# Mutating a nanobody against a SinR family protein

The target is a SinR family protein from the Rhizobium/Agrobacterium group.

Target sequence: MTKYFSIATEGMTAAEEKTLAEAWRSYGWWHGIANFWLLRDHTEKMTAASIRDTIRSVAPTARVMVLDVEPATWAGSSLNQANREWLKSYWPPEGK

Starting nanobody, numbered sequentially like the target: EVQLVESGGGLVQAGGSLRLSCVASGITISDHIFAWYRQPPGNERDWVATIHGTSTLYADSVKGRFTVSRDNAKNTLYLQMNSLEPEDTATYYCWDSQEPIWGQGTLVTVSS

A model of the two together, with the target as the first chain:
């Protein structure tokens, strides 16, 4: 069963963020909000701890919190079209 | 099956050098982000160094003394440790961020 994660970061550089996105290129990742990532893992191998350790390896001075989540619905405001389309495609249903 | 196997640990005197190896199987290391971590006795696992492509990063405590590298032909990562101090005593682990997977660890003991 697909695993979902919510990730808050603080103190990552743009270069570190680019590297992190490259590390997750085979997974579903979303970074439509500064300092906030969503991650979708079909492999079921990831854990909150392994995601923290990936971020720690890329951005060792950054502050990180990772939640293993079971999303029911989502809602967003002022998201660009690409970010909304990703959520509609890869995340559980939009809140009504 | 993906595996990372560390080797090269042992007992060494302060000021000495040691080279650790991490042999990867089941993956091609050239496009992955790898790191070395260490766990001192009775402590948490701490980040030591990262290699991604040609880029390397080091913890402040090891900068200038340790060098991470890789040999893509041998599918092997290395950690060259110079000017070793007793505080470097730990079990050293290789980490693949993208699998993700840890190696089993290799013990380094630095005596005064």
């Amino acid at each position: 069963m697909t695993k979902y994660f919510s990730i808050a970061t603080e103190g990552m550089t743009a270069a570190e963020e680019k590297t992190l996105a490259e590390a997750w290129r085979s997974y579903g990742w979303w970074h439509g909000i500064a300092n906030f990532w969503l991650l979708r893992d079909h492999t079921e191998k990831m854990t909150a701890a392994s995601i923290r350790d990936t971020i720690r390896s890329v951005a060792p001075t950054a502050r990180v919190m990772v939640l293993d989540v079971e999303p029911a619905t989502w809602a967003g405001s002022s998201l660009n079209q690409a970010n909304r389309e990703w959520l509609k495609s890869y995340w559980p249903p939009e809140g009504k | 099956e993906v595996q990372l196997v560390e080797s090269g640990g042992g007992l060494v005197q302060a000021g000495g050098s040691l080279r650790l190896s991490c042999v990867a199987s089941g993956i091609t290391i050239s496009d992955h982000i790898f790191a070395w971590y260490r766990q001192p006795p009775g402590n948490e696992r701490d980040w030591v160094a990262t290699i991604h492509g040609t880029s390397t990063l080091y913890a402040d405590s090891v900068k200038g003394r340790f060098t991470v590298s890789r040999d893509n032909a041998k599918n092997t990562l290395y950690l060259q440790m110079n000017s070793l101090e007793p505080e470097d005593t730990a079990t050293y682990y290789c980490w693949d961020s993208q699998e993700p997977i840890w190696g089993q660890g290799t013990l380094v003991t630095v005596s005064s």

All structures and binding effects here are computed, and only experiments could confirm them.

## H52N + P100A

Problem: In the starting nanobody, our first template, His52 packs against target Thr19, and Pro100 against target Lys45, Met46 and Ser50. Is predicted binding worse or better with H52N + P100A?

Solution: Worse. Both smaller side chains only graze the target, and binder Glu99 loses its backbone hydrogen bond to target Tyr27. Reduced packing is the likely cost.

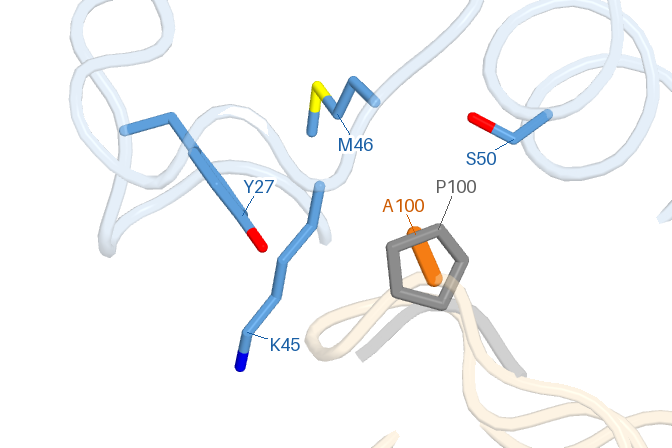
P100A near target Tyr27, Lys45, Met46 and Ser50, with the old side chain gray, the new one orange and target residues blue. In every panel, a dashed line is a polar contact in that particular model; some don't hold up in repeat predictions, and the text doesn't count them.

## A35G + S97W

Problem: Binder Ala35 brushes target Ser57, while Ser97 packs against target Thr54 and makes a backbone hydrogen bond to it. Should A35G + S97W be avoided?

Solution: Yes, predicted binding drops sharply, and no reliable complex emerges. Tryptophan may be too bulky beside target Thr54, or glycine may loosen the nanobody's fold.

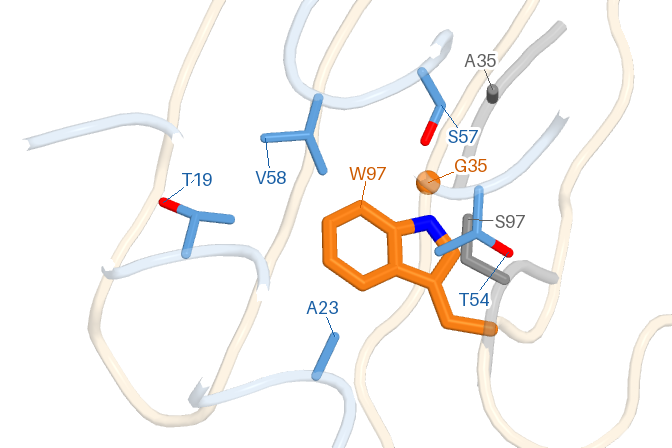
A35G + S97W near target Ala23, Thr54 and Ser57.

## D31Y + I33Q

Problem: Binder Asp31 forms a salt bridge with target Arg25, and Ile33 rests on target Ala23 and Val58. Does the D31Y + I33Q mutant gain or lose predicted affinity?

Solution: It loses a great deal, and its placement becomes uncertain. Either the missing charge or a polar amide on a hydrophobic patch could be responsible.

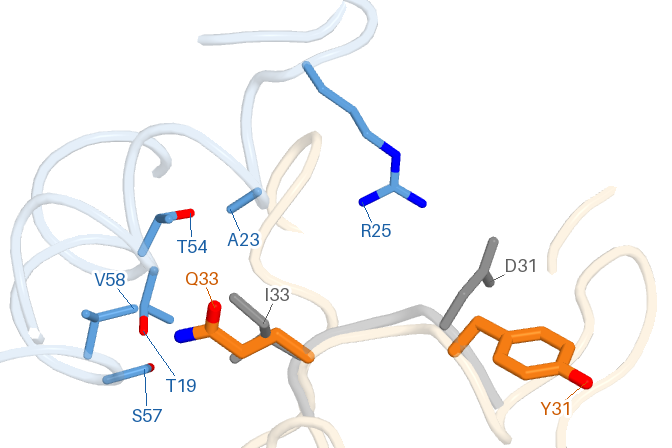
D31Y + I33Q overlaid on the template's pose, near target Ala23, Arg25 and Val58.

## D31Y + I33L

Problem: The same binder positions face target Arg25, Ala23 and Val58. Does D31Y + I33L leave predicted binding unchanged?

Solution: Yes, roughly. Tyr31 makes a backbone hydrogen bond to target Arg25, and Leu33 packs against target Ala23. Only position 33 differs from the previous mutant, which implicates glutamine there and suggests a preference for hydrophobic side chains.

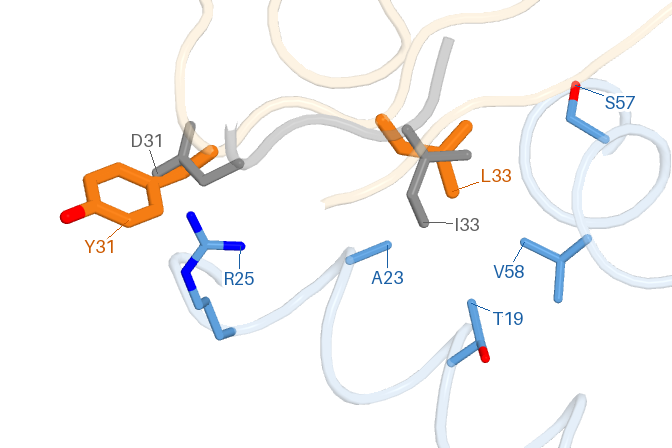
D31Y + I33L near target Ala23, Arg25 and Val58.

## T54S + L57K

Problem: Binder Thr54 has no lasting target contact, and Leu57 skims target Ser57, Val58 and Pro60. Say whether T54S + L57K raises predicted binding.

Solution: It does, and this mutant becomes the template. Lys57 forms a salt bridge with target Glu16 and a hydrogen bond to the target's Val58 backbone. Binder Ser54 stays out of steady contact, so the long, positive lysine probably supplies the gain.

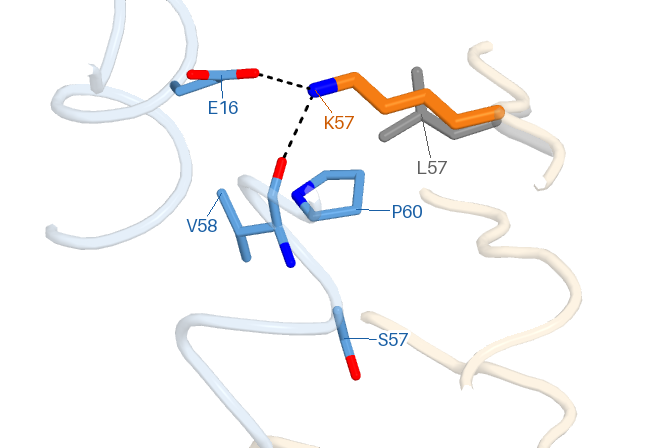
L57K near target Glu16, Ser57, Val58 and Pro60.

## D31K + Q98N

Problem: Binder Asp31 pairs with target Arg25, while Gln98 packs against target Ala23 and makes a backbone hydrogen bond to target Tyr27. Is predicted binding worse or better with D31K + Q98N?

Solution: Neither; it is about the same, and the template stays. Both new residues touch the target only lightly. The salt bridge therefore seems dispensable, though the contacts do not explain why so little changes.

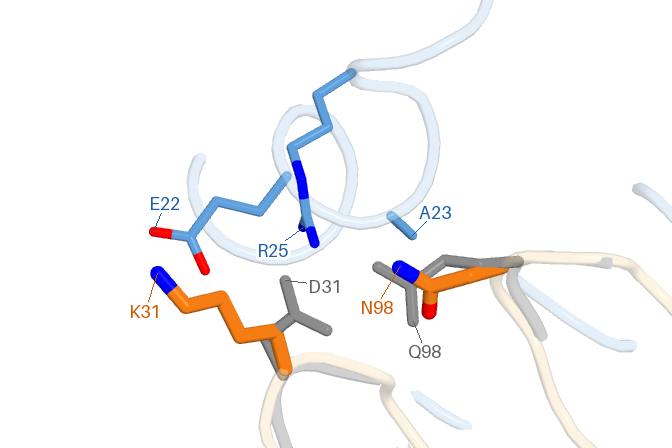
D31K + Q98N near target Glu22, Ala23 and Arg25.

## T50S + K57Y + P100N

Problem: Binder Thr50 packs against target Ser57 and hydrogen-bonds to its backbone. Lys57 engages target Glu16 and Val58, and Pro100 rests on target Lys45 and Ser50. Should T50S + K57Y + P100N be avoided?

Solution: Yes, predicted binding falls steeply. Ser50 keeps the threonine's contacts, Tyr57 hydrogen-bonds to target Thr19, and Asn100 to the target's Lys45 backbone. These bonds may not repay the lost salt bridge and binder Tyr37's lost contacts with target Arg56 and Ser57.

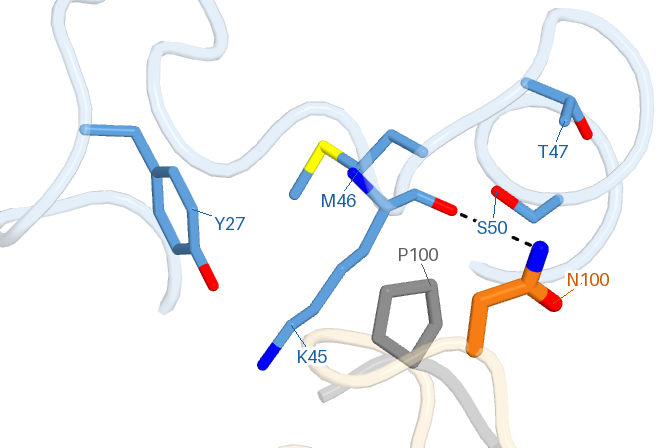
P100N near target Lys45, Met46 and Ser50.

## H52Q + Q98A

Problem: Binder His52 lies against target Thr19, and Gln98 contacts target Ala23 and Tyr27. Does the H52Q + Q98A mutant gain or lose predicted affinity?

Solution: It loses heavily. Gln52 scarcely reaches target Thr19, and Ala98 keeps its backbone bond but no longer packs against target Ala23. Binder residues 97 and 99 also lose backbone hydrogen bonds, suggesting that CDR3, the third binding loop, sits less securely.

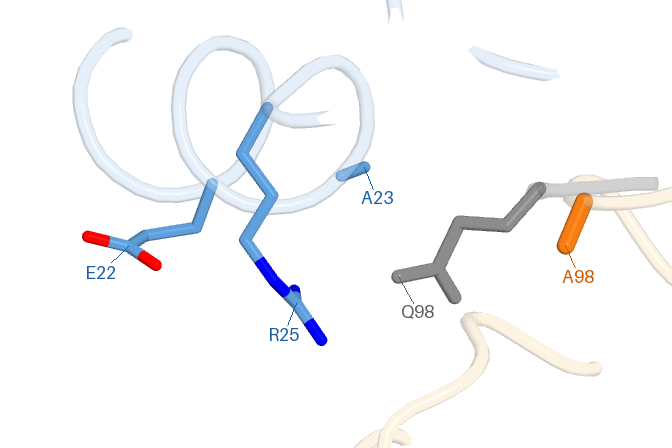
Q98A near target Glu22, Ala23 and Arg25.

## I33T + T50P + S97D

Problem: Binder Ile33 now packs against target Thr19, Ala23 and Val58, while Thr50 holds target Ser57 and Ser97 holds target Thr54. Does I33T + T50P + S97D leave predicted binding unchanged?

Solution: No, it goes far down, with no dependable pose. Proline could distort the binder's strand, and the other mutations bring polarity or charge into packed sites.

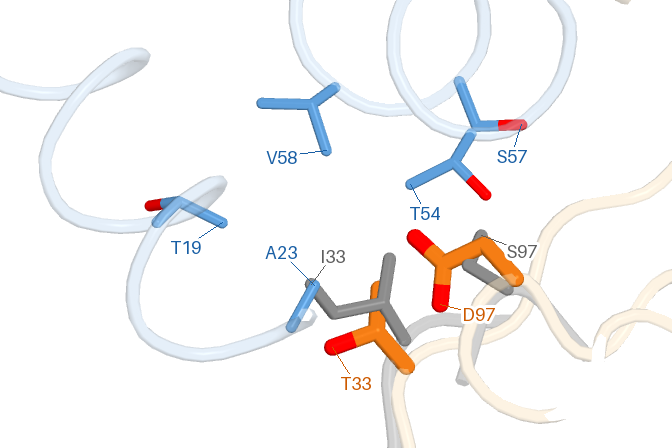
I33T and S97D overlaid on the template's pose, near target Ala23, Thr54 and Val58.

## H52Y + S97A + Q98N

Problem: Binder His52 touches target Thr19, Ser97 touches target Thr54, and Gln98 touches target Ala23 and Tyr27. Say whether H52Y + S97A + Q98N raises predicted binding.

Solution: It does, and all three carry forward into the template. Each keeps its packing partner, although Asn98 lacks the bond to target Tyr27. Binder Asp31 adds a backbone hydrogen bond to target Arg25. Ala97 retains its backbone bond, so the serine hydroxyl appears unnecessary. Tyrosine's larger ring may cover target Thr19 better, but no mutation is isolated.

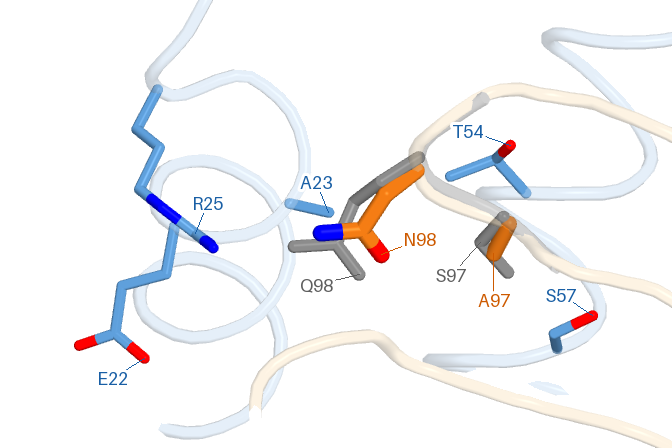
S97A and Q98N near target Ala23, Arg25 and Thr54.

## I33V + F34M

Problem: Binder Ile33 sits on target Thr19, Ala23 and Val58, while Phe34 makes no steady target contact. Is predicted binding worse or better with I33V + F34M?

Solution: Better, and this becomes the template. Val33 touches its patch only lightly, and Met34 still has no steady partner. Binder Tyr37 gains a hydrogen bond to the target's Ser57 backbone, perhaps through closer seating; the mutated residues' own contacts do not explain the gain.

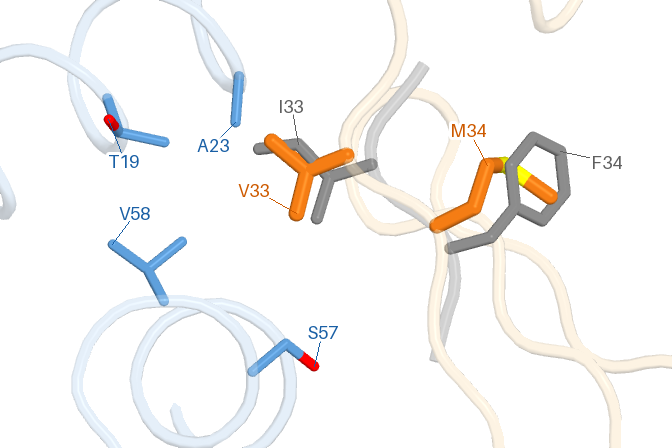
I33V + F34M near target Thr19, Ala23, Ser57 and Val58.

## A35M + Y52N + W95Y

Problem: Binder Ala35 grazes target Ser57, and Tyr52 covers target Thr19. Trp95 packs against target Ser50 and Asp53 and hydrogen-bonds to target Ser57. Should A35M + Y52N + W95Y be avoided?

Solution: Yes, predicted binding is far weaker, and no pose is convincing. Methionine may crowd the interface while the other mutations remove aromatic surface.

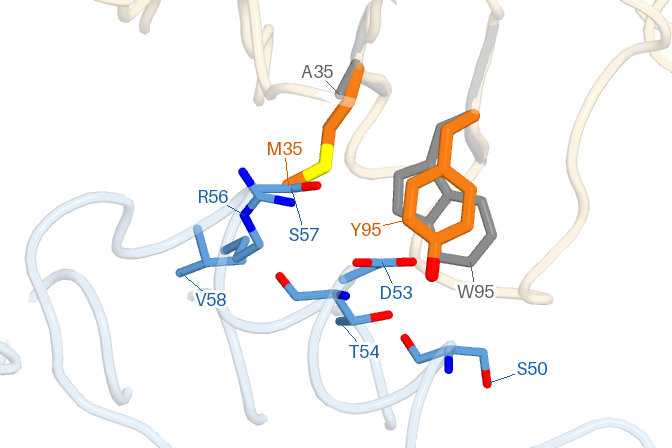
A35M and W95Y overlaid on the template's pose, near target Ser50, Asp53 and Ser57.

## T50E + K57S

Problem: Binder Thr50 holds target Ser57, while Lys57 contacts target Glu16, Val58 and Pro60. Does the T50E + K57S mutant gain or lose predicted affinity?

Solution: It loses substantially and cannot be placed reliably. Serine cannot form the salt bridge, and glutamate may bury a charge against the target's backbone carbonyls.

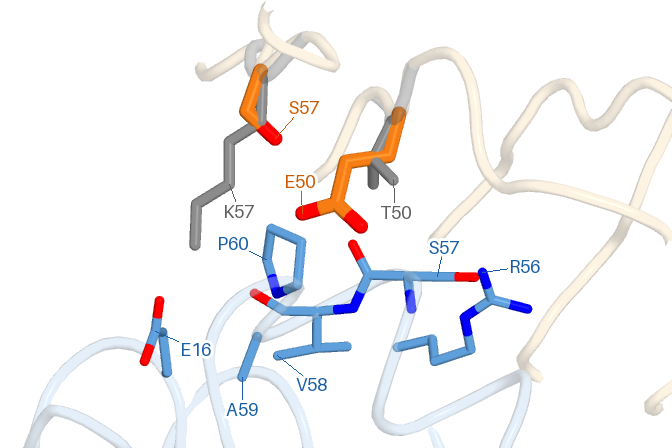
T50E + K57S overlaid on the template's pose, near target Glu16, Ser57 and Val58.

## A97V + E99R

Problem: Binder Ala97 sits against target Thr54. Glu99 forms a salt bridge with target Lys45 and a backbone hydrogen bond to target Tyr27. Does A97V + E99R leave predicted binding unchanged?

Solution: No, it drops a long way. Val97 keeps the alanine's contacts and also reaches target Ser57, but Arg99 loses all steady contact. Repulsion from target Lys45 is a plausible cause.

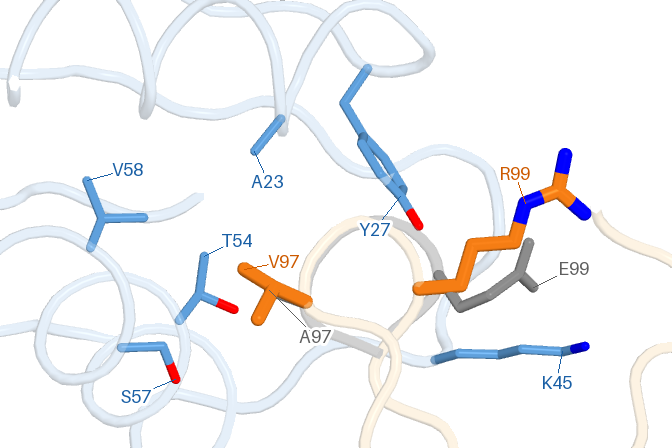
A97V + E99R near target Tyr27, Lys45, Thr54 and Ser57.

## D31S + P100L

Problem: Binder Asp31 makes a salt bridge and a backbone hydrogen bond with target Arg25, and Pro100 packs against target Met46 and Ser50. Say whether D31S + P100L raises predicted binding.

Solution: It doesn't; it lowers it. Ser31 hydrogen-bonds to target Arg25, and Leu100 extends the packing to target Lys45. However, binder Glu99 loses its backbone bond to target Tyr27, as in the P100A mutant, hinting that proline's rigidity shapes this loop.

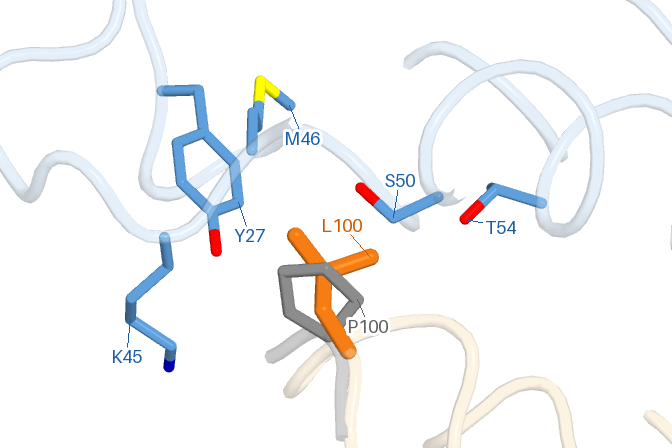
P100L near target Tyr27, Lys45, Met46 and Ser50.

## T50R + E99D

Problem: Binder Thr50 contacts target Ser57, and Glu99 contacts target Tyr27 and Lys45. Is predicted binding worse or better with T50R + E99D?

Solution: Much worse. Both positions keep their contacts, and Arg50 adds a hydrogen bond to the target's Val58 backbone. Yet binder Asp31, Tyr37 and Arg45 each lose an interaction. Bulky arginine or shorter aspartate may shift the whole nanobody.

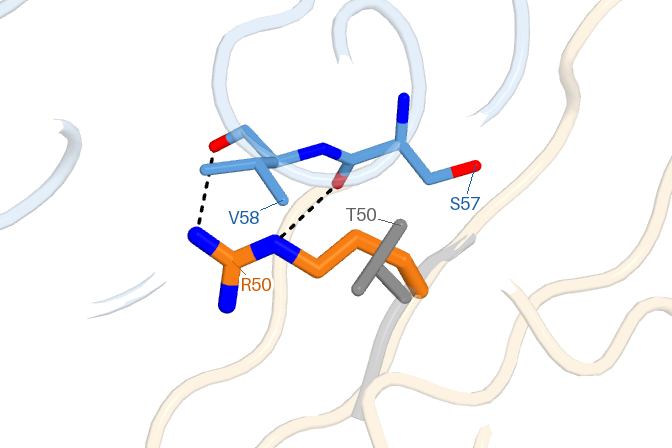
T50R near target Ser57 and Val58.

## D31S + A97P

Problem: Binder Asp31 pairs with target Arg25, and Ala97 packs against target Thr54 with a backbone hydrogen bond. Should D31S + A97P be avoided?

Solution: Yes, predicted binding falls sharply. Ser31 keeps only a backbone bond to target Arg25. Pro97 packs against target Ala23 and Thr54 but loses the hydrogen bond, probably because proline has no backbone NH. Binder Tyr37 and Trp95 also each lose a bond to target Ser57.

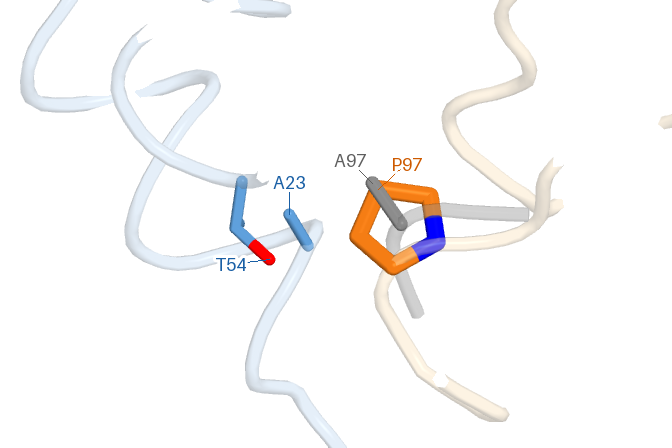
A97P near target Ala23 and Thr54.

## D31M + V33A + A35V

Problem: Binder Asp31 engages target Arg25, Val33 skims the target's Ala23 and Val58 patch, and Ala35 brushes target Ser57. Does the D31M + V33A + A35V mutant gain or lose predicted affinity?

Solution: It loses greatly, with no trustworthy pose. Since position 31 has tolerated other residues, too little bulk at 33 or too much at 35 seems the likelier cause.

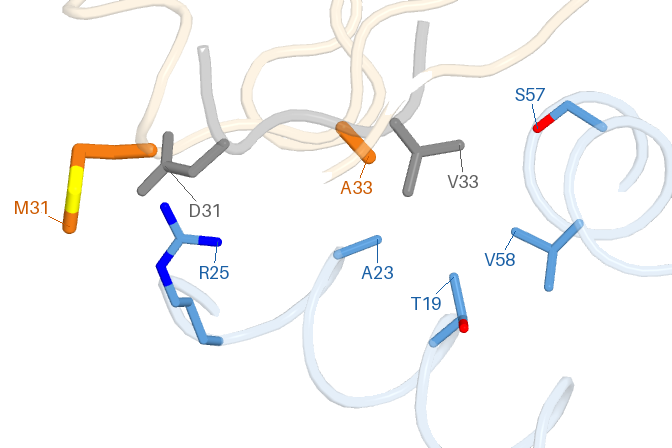
D31M and V33A near target Ala23, Arg25 and Val58.

## What this target wants from a binder

The best design carries I33V + F34M + H52Y + T54S + L57K + S97A + Q98N. Its predicted binding is far better than the starting nanobody's, and its modelled interface is confident.

Final sequence: EVQLVESGGGLVQAGGSLRLSCVASGITISDHVMAWYRQPPGNERDWVATIYGSSTKYADSVKGRFTVSRDNAKNTLYLQMNSLEPEDTATYYCWDANEPIWGQGTLVTVSS

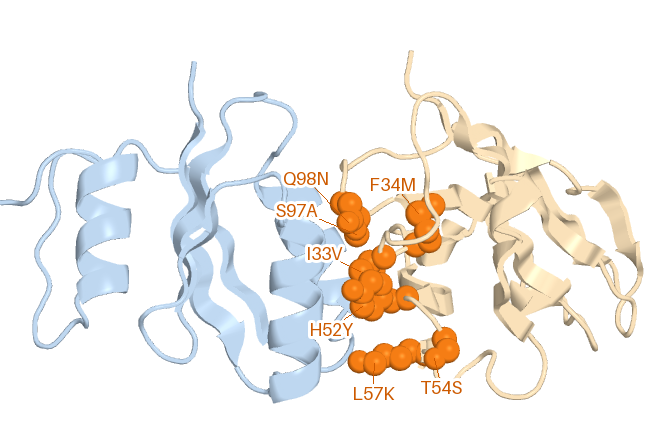
The final complex, with the target pale blue, the binder pale orange and side chains that differ from the start as orange spheres.

The predictions favor a binder that grips the target helix running from Ser50 to Val58, using aromatic Tyr37, Trp95 and Trp102, compact Thr50, and a small residue at 97 with a free backbone NH. Around that core, they favor lysine at 57 for target Glu16, glutamate at 99 for target Lys45, and a ring at 52 for target Thr19. They also prefer a modest hydrophobic side chain at 33, an amide at 98 against target Ala23, and proline at 100. Binder position 31 looks more forgiving.

Most mutations came in combinations whose effects cannot be separated, so blame is tentative. With that caveat, the predictions favor keeping Ala35 and avoiding polar residues at 33, charge or proline at 50, amides at 52, bulk or proline at 97, and positive charge at 99.